# Antibody Fv designs against a Chitinophaga pinensis T9SS type A sorting domain-containing protein

Target sequence: MGKDAHTMGKNILLYPNPAQSSIRFQFSAQQARMSIFDAVGRQVVPASVIYAGQAIDISQLPTGVYLIQLDINGKKTVKHLLKTAE

Starting Fv (heavy chain H: and light chain L:, each numbered sequentially; unprefixed residues are the target's): VH: QVQLQESGPGLVKPSETLSLTCTVSGGSISDSLYLWGWIRQPPGKGLEWIGSIHVSGVTVYNPSLKSRVTISVDTSKNQFSLKMNSMTAADTAVYYCARIGLGDYDSSGYYLGNAFLYWGQGTLVTVSS VL: QSALTQPPSVSGAPGQRVAISCTGSSANIGPDTDVHWYQQLPRTAPKLLIYGNSRRASGVPDRFSGSQSGTSASLVITGLQPEDEADYFCQSVDTRKLMTVFGTGTKVTVL

Predicted complex (target, then binder):
């Protein structure tokens, strides 16, 4: 039975959202390559390896909407993040 | 190969709403690695970015136009659209749609982000009474 | 209106070198932003020429080169050819206003 395309993305959770100072991802793989972009497509956090459940510091990002790309074994997914002030 | 084509009226009366559609072929509007944008160019003048949309619904607009612009996506038709209210003669321009890099890298691993790689051919919109 | 400043026109004879400046501010040209360049032939859409300050798009001849320093960028055309006669635009993002910005445009004339 092949992978079900409509459940892609559903297995990746970004929390909290909205977020103030940190976020986490839940996914079934051990690691992912993460990049963060602003809403005009500028990379604001360079690509780096993250692990499921890892706390990711976003306190330096200005308030706004961001697009976060995860690359897991060549498969790329983008989640949006609302960064709020404390 | 991705191709973009603008469609809509070539003539709009002052104070009315412009409505344009960009049809994407050879690729999917649902591809989360791109932004989709509208740009305009008054005759003989420069380029002005109007706004961009991501398939997630995240939108961003030029602050000088934000109060009268709405960009939307229709994934079932593989299209995205522009509505611009309260048109005036100053809005006469060629309107382009474009695909903008988001998580896009070249074959050497260098980032193509926020570059406008594919453009529609443009459509002239004249605002005239 | 945020725009990057370019000279309105430059000209050169075939085989000569021309340079096009693109002047911005710390909000739109600097270490946190890239500058891209577009060529627009008469009655056509712009075409990506240079991205990431200095990388040539596919099919662009090596006589086109780009650079960025401080709050400015430059496009240089060496060995100028008649087919290089076009309008050229730089582009970046403004990180404070969160918007894409284009340069004012430069017409290159081949004498």
């Amino acid at each position: 039975m092949g992978k079900d395309a409509h459940t892609m993305g559903k297995n990746i959770l970004l929390y909290p959202n909205p977020a103030q100072s940190s976020i986490r991802f839940q996914f079934s793989a051990q690691q992912a390559r993460m990049s963060i972009f602003d809403a005009v497509g500028r990379q604001v956090v360079p690509a780096s390896v993250i692990y499921a459940g890892q706390a990711i510091d976003i306190s330096q990002l200005p308030t706004g909407v961001y697009l976060i790309q995860l690359d897991i074994n060549g498969k790329k997914t983008v989640k949006h993040l609302l960064k709020t002030a404390e | 190969q991705v191709q973009l084509q603008e469609s809509g009226p070539g003539l709009v009366k002052p104070s009315e709403t412009l409505s344009l559609t960009c049809t994407v072929s050879g690729g999917s509007i649902s591809d989360s690695l791109y932004l989709w944008g509208w740009i305009r160019q008054p005759p003989g003048k420069g380029l002005e970015w109007i706004g961009s949309i991501h398939v997630s619904g995240v939108t961003v607009y030029n602050p000088s136009l934000k109060s009268r612009v709405t960009i939307s996506v229709d994934t079932s038709k593989n299209q995205f659209s522009l509505k611009m209210n309260s048109m005036t003669a100053a809005d006469t321009a060629v309107y382009y749609c474009a695909r903008i890099g988001l998580g896009d890298y070249d074959s050497s691993g260098y980032y193509l982000g926020n570059a406008f790689l594919y453009w529609g051919q443009g459509t002239l919109v004249t605002v005239s009474s | 209106q945020s725009a990057l400043t370019q000279p309105p026109s430059v000209s050169g004879a075939p085989g000569q070198r021309v340079a096009i400046s693109c002047t911005g501010s710390s909000a739109n040209i600097g270490p946190d932003t890239d500058v891209h360049w577009y060529q627009q032939l008469p009655r056509t859409a712009p075409k990506l020429l240079i991205y990431g300050n200095s990388r040539r798009a596919s099919g662009v001849p090596d006589r086109f080169s780009g650079s960025q320093s401080g709050t400015s960028a430059s496009l240089v055309i060496t060995g100028l050819q008649p087919e290089d006669e076009a309008d050229y635009f730089c582009q970046s993002v403004d990180t404070r206003k969160l918007m894409t910005v284009f340069g004012t445009g430069t017409k290159v004339t081949v004498l």

All structures and binding effects here were computed, and only experiments could confirm them.

## Round 1: H:L33I + H:S56I

H:L33I + H:S56I was predicted to strengthen binding. In CDR-H2, the small H:S56 had only grazed L67 and H80, whereas isoleucine packed against both, plus V78 and K79. In CDR-H1, H:I33 kept leucine's contact with K76, and H:S32 gained a hydrogen bond to the K76 backbone. Fuller nonpolar coverage of the target's strands probably helped, though neither change was tested alone. Both were kept.

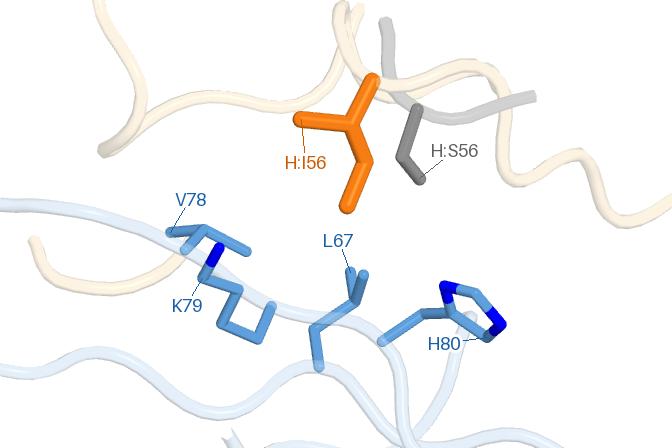
H:S56I beside L67, V78, K79 and H80, with the old side chain gray, the new one orange and target residues blue. Only one of the repeated predictions is pictured each time, with dashes for its possible hydrogen bonds; a bond that most other predictions lack is treated as absent in the text.

## Round 2: H:D104I + H:Y110H

H:D104I + H:Y110H gave a better predicted binder and joined the running best. Neither CDR-H3 position held a steady target contact before or after, so the contacts did not explain the gain.

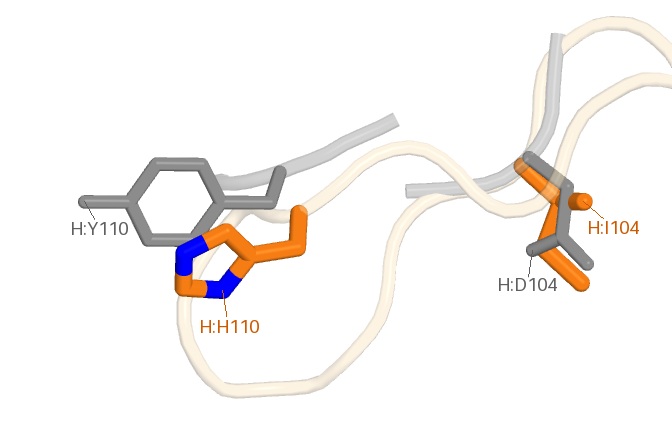
H:D104I and H:Y110H, with no target residue near enough to draw.

## Round 3: L:D32E + L:V93L

L:D32E + L:V93L was predicted to weaken binding and was dropped. The longer acid in CDR-L1 still only brushed R42, and L:L93 in CDR-L3 met V40 and R42 as valine had. H:N114 lost its packing on G41, so the extra bulk may have disturbed the fit around this target loop.

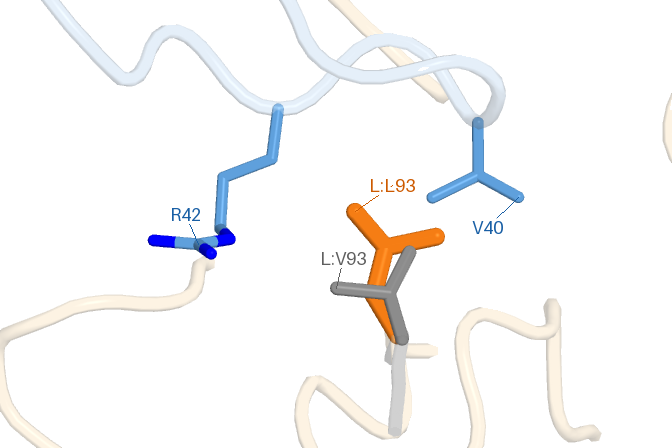
L:V93L with V40 and R42.

## Round 4: H:H54L + H:Y105L

H:H54L + H:Y105L was expected to reduce affinity sharply and was discarded. Leucine kept the CDR-H2 histidine's contacts with L67 and V78, but H:I56 lost L67. H:S32 stopped packing on V78 and moved its hydrogen bond from the K76 backbone to that of V78. In CDR-H3, H:L105 lacked a hydroxyl to preserve tyrosine's hydrogen bond to Q43.

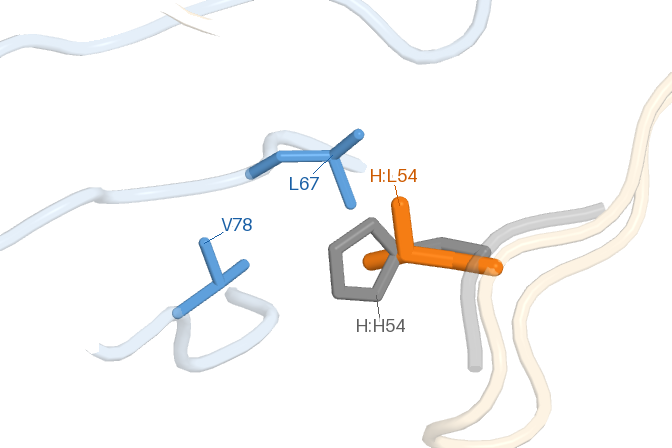
H:H54L with L67 and V78.

## Round 5: H:L35V + H:N114R

H:L35V + H:N114R was predicted to be strongly deleterious and was not kept. H:L35 in CDR-H1 had rested on V40, and H:N114 in CDR-H3 on G41. The variant could not be placed reliably on the target, leaving a gap from valine or crowding from arginine as conjectures.

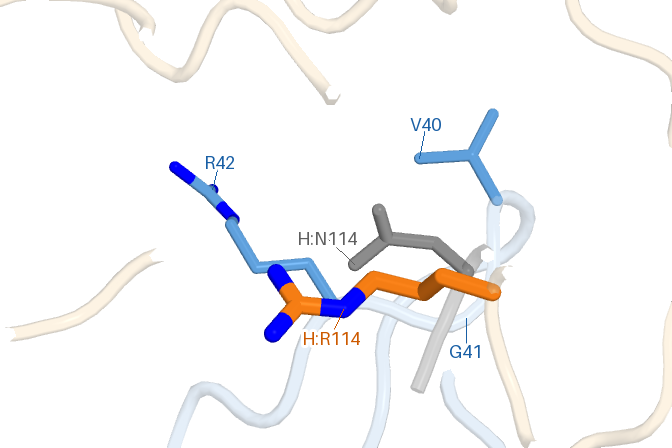
H:N114R near V40, G41 and R42.

## Round 6: H:G103T + H:Y111Q

H:G103T + H:Y111Q made a poorer predicted binder and was set aside. In CDR-H3, threonine packed on F37 and Q69, which glycine had scarcely reached, and hydrogen-bonded to Q69. H:Q111 retained tyrosine's packing on F37 and Q43 but not its hydrogen bond to the G41 backbone. The H:S32–K76 and H:Y105–Q43 bonds also disappeared, and the new contacts apparently did not compensate.

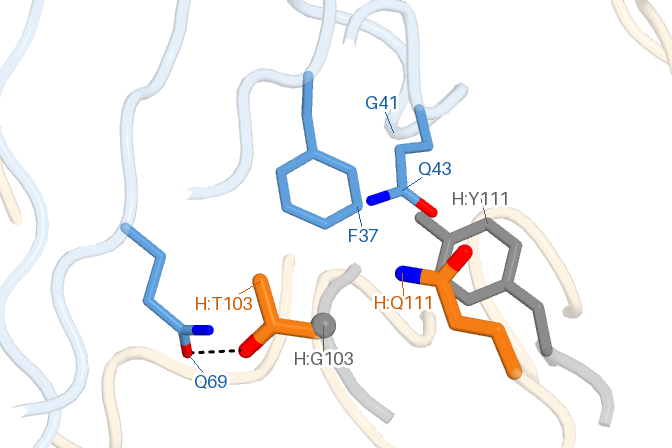
H:Y111Q and H:G103T with F37, G41, Q43 and Q69.

## Round 7: H:I56L + L:L98I

H:I56L + L:L98I was predicted to be roughly neutral, so the running best stood. H:L56 held V78 and K79 but gave up L67 and H80. In CDR-L3, L:I98 kept V40 and released D38. The H:S32–K76 bond was also lost. These shifts in side-chain branching were either tolerated or offset each other.

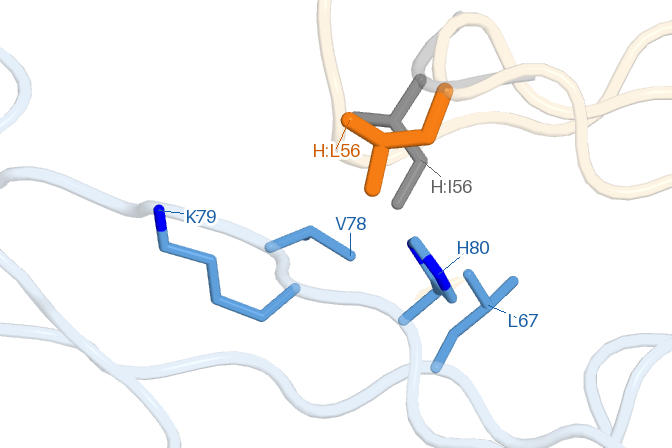
H:I56L with L67, V78, K79 and H80.

## Round 8: H:L35K + H:Y105L

H:L35K + H:Y105L was predicted to weaken binding and was rejected. Lysine traded packing on V40 for a hydrogen bond to the A39 backbone, while H:V60 and framework residue H:W49 also lost V40. H:L105 again left Q43 without its bond, and H:Y111 switched its own from the G41 backbone to S35. A charge probably suited the nonpolar surroundings of V40 poorly.

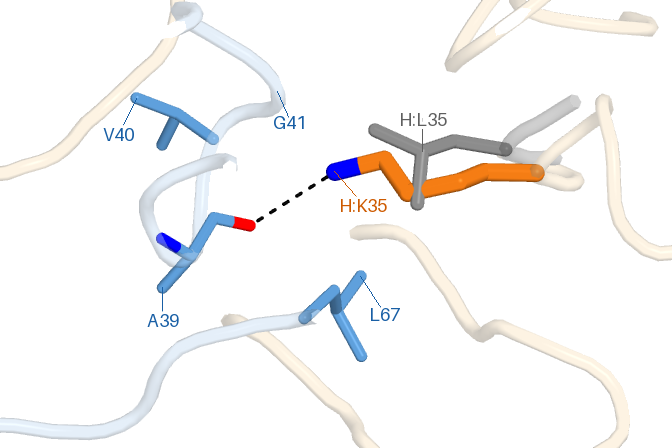
H:L35K near A39, V40, G41 and L67.

## Round 9: H:H54L + H:V60I

H:H54L + H:V60I yielded a much poorer predicted binder and was dropped. Both CDR-H2 positions kept their partners: L67 and V78 for H:L54, A39 and V40 for H:I60. However, H:L35 lost V40, and H:I56 lost L67 and H80. Both H:H54L variants thus fared badly and separated H:I56 from L67, suggesting that histidine's flat ring supported the neighboring packing.

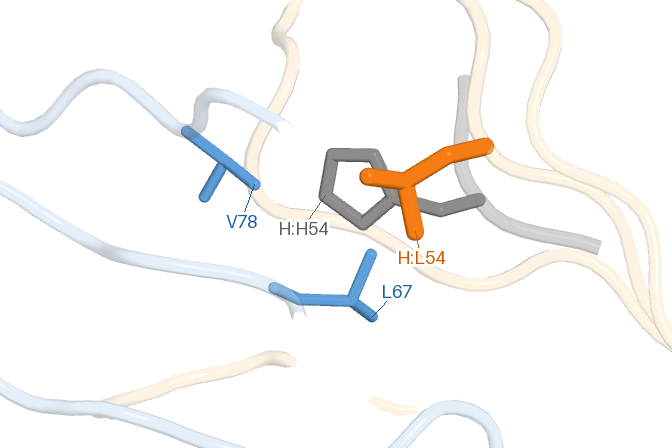
H:H54L against L67 and V78.

## Round 10: H:V60W + H:Y111M

H:V60W + H:Y111M was expected to reduce affinity greatly and was not retained. Valine had fitted against A39 and V40, and tyrosine against F37, G41 and Q43. No trustworthy bound structure emerged. Tryptophan may have been too large, but its effect could not be separated from methionine's.

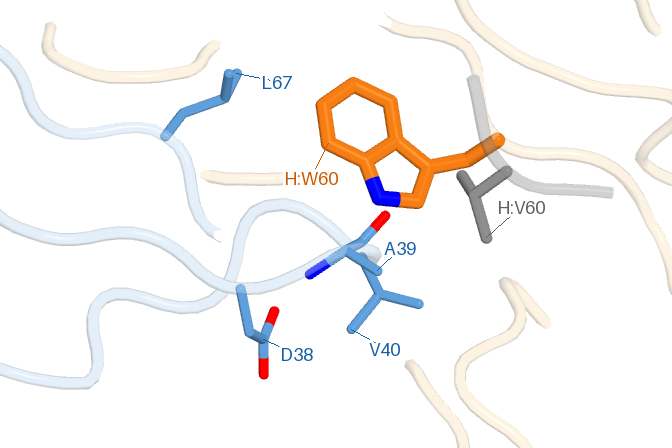
H:V60W near D38, A39, V40 and L67.

## Round 11: H:I56L + L:V93F

H:I56L + L:V93F was predicted to weaken binding substantially and was discarded. H:L56 again held only V78 and K79, and L:F93 kept V40 but lost R42. The Fv shifted on the target, losing the H:S32–K76 bond and H:V58's packing on H80. Since H:I56L had been tolerated in round 7, the bulky phenylalanine was the likelier cause.

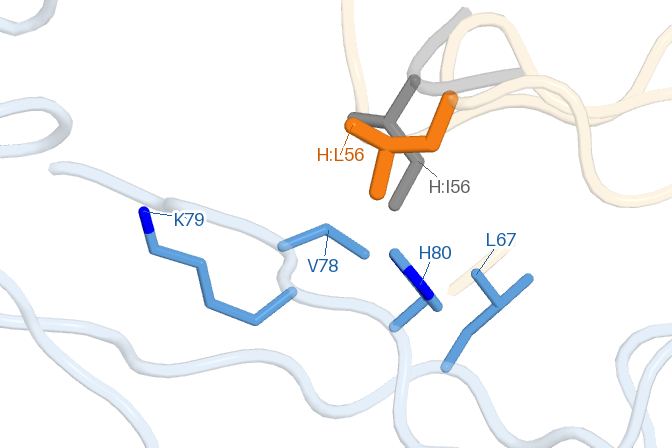
H:I56L beside L67, V78, K79 and H80.

## Round 12: H:Y111L + L:T100R

H:Y111L + L:T100R left predicted binding about the same and was not adopted. H:L111 packed on Q43 alone, giving up F37 and the G41 bond. In CDR-L3, arginine packed on V40 and hydrogen-bonded to its backbone, where threonine had made only glancing contact. H:L35 and H:W49 lost V40, and H:Y105 lost its Q43 bond, so gains and losses may have balanced.

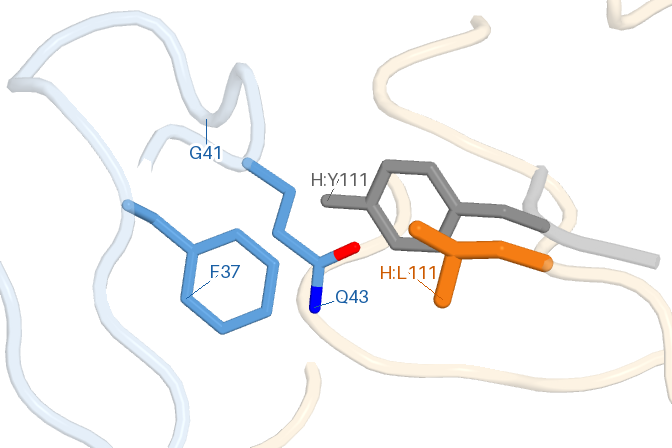
H:Y111L with F37, G41 and Q43.

## Round 13: H:G103V + H:Y105T

H:G103V + H:Y105T was predicted to be highly deleterious and was rejected. Valine added packing on F37 and Q69, but the short H:T105 lost the Q43 bond, and H:Y111 lost its bond to G41. As in round 6, a branched side chain at H:103 accompanied lost hydrogen bonds nearby, hinting that CDR-H3 benefited from glycine's flexibility.

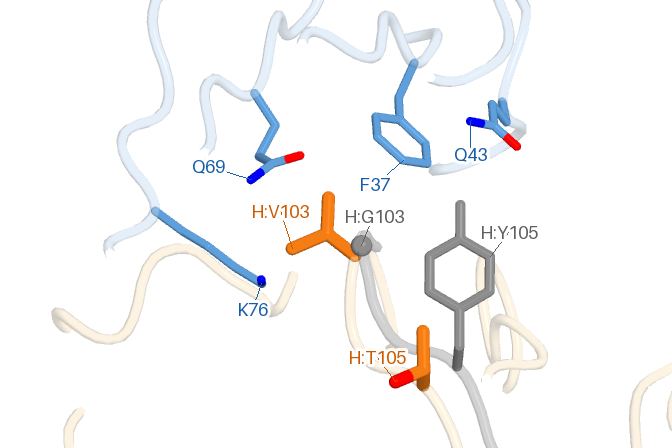
H:G103V and H:Y105T near F37, Q43, Q69 and K76.

## Round 14: H:S32Y + H:L35N

H:S32Y + H:L35N was a far poorer predicted binder and was set aside. Tyrosine packed on T77 and V78 but lacked serine's bond to the K76 backbone. Asparagine left V40 and merely skimmed A39, G41 and L67, plausibly being too short and polar to replace leucine.

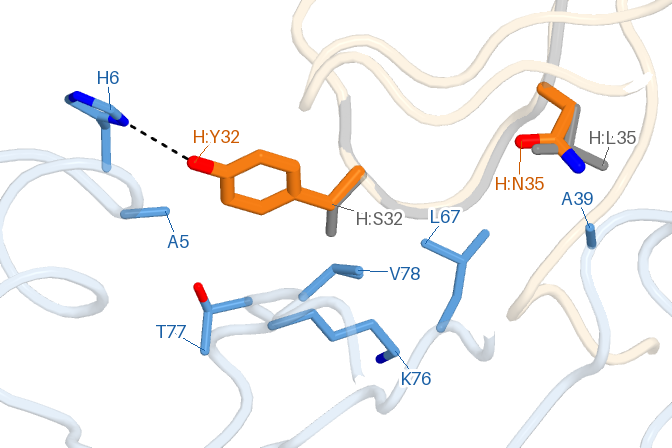
H:S32Y and H:L35N with nearby target residues including A39, L67, K76, T77 and V78.

## Round 15: H:S32G + H:Y111E

H:S32G + H:Y111E was expected to reduce affinity severely and was dropped. Glycine removed the side chain that had met K76 and V78, and glutamate put a charge where tyrosine had packed on F37 and Q43. Either could have hurt, but the modelled placement was too uncertain to tell.

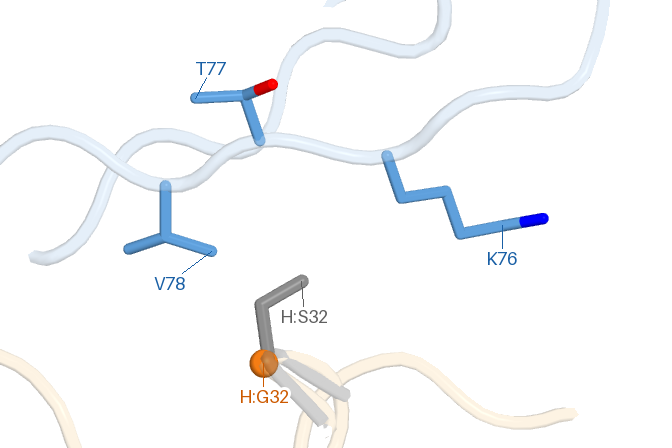
H:S32G near K76, T77 and V78, with the variant laid onto the earlier design's pose.

## Round 16: H:Y111L + L:L98I

H:Y111L + L:L98I was predicted to enhance affinity and became the running best. H:L111 kept Q43 but lost F37 and the G41 bond, L:I98 kept V40 but lost D38, and the H:Y105–Q43 bond disappeared. These losses did not explain the improvement. Each change had previously appeared in a neutral pair, so neither could be credited alone.

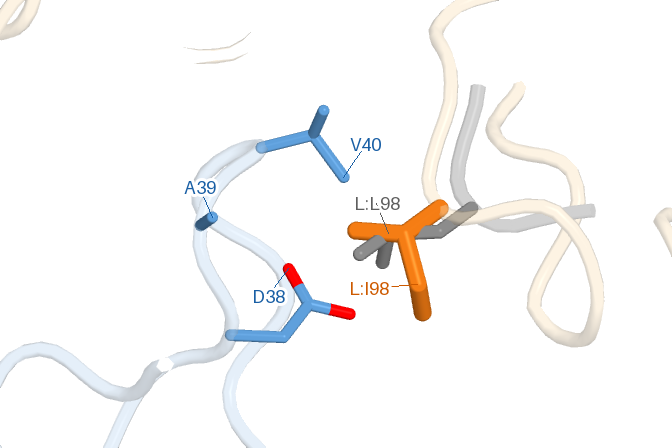
L:L98I with D38, A39 and V40.

## The final design

The best design overall carried H:L33I + H:S56I + H:D104I + H:Y110H + H:Y111L + L:L98I. It was a far better predicted binder than the start, with a confidently modelled interface.

Final sequence: VH: QVQLQESGPGLVKPSETLSLTCTVSGGSISDSIYLWGWIRQPPGKGLEWIGSIHVIGVTVYNPSLKSRVTISVDTSKNQFSLKMNSMTAADTAVYYCARIGLGIYDSSGHLLGNAFLYWGQGTLVTVSS VL: QSALTQPPSVSGAPGQRVAISCTGSSANIGPDTDVHWYQQLPRTAPKLLIYGNSRRASGVPDRFSGSQSGTSASLVITGLQPEDEADYFCQSVDTRKIMTVFGTGTKVTVL

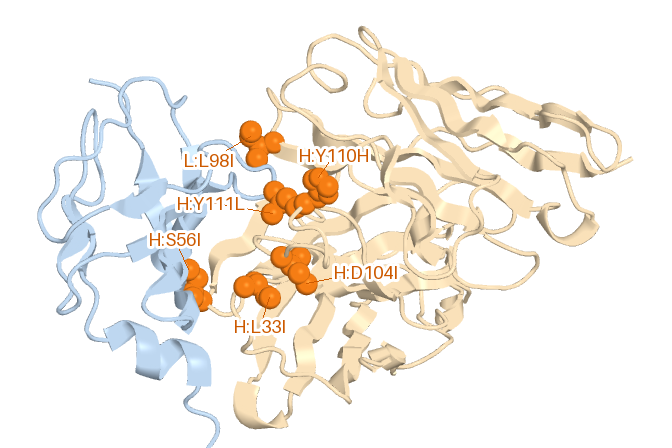
The final complex, with the target pale blue, the binder pale orange and side chains differing from the start as orange spheres.

## What the predictions favored for this target

The predictions favored close, largely nonpolar packing on two areas. On the target's strands, H:H54, H:I56, H:V58 and H:L102 together covered F37, V65, L67 and V78 through H80. Histidine was preferred at H:54, and a branched aliphatic residue suited H:56. H:I33 packed on K76, while the small H:S32 hydrogen-bonded to its backbone.

On the target's loop, V40 was enclosed by H:L35, H:W49, H:V60, L:V93 and L:I98, all hydrophobic. H:N114 met G41, and L:V93, L:T95 and the backbone of L:D32 engaged R42. Leucine sufficed against Q43 at H:111, so an aromatic ring was not required there.

Subject to every change having been tested in a pair, the predictions argued against shorter or polar residues at H:35, enlarging H:V60 or L:V93, and putting arginine at H:114 or glutamate at H:111. They also favored leaving H:S32, H:G103 and H:Y105 alone. New contacts tended not to pay when established ones nearby were lost.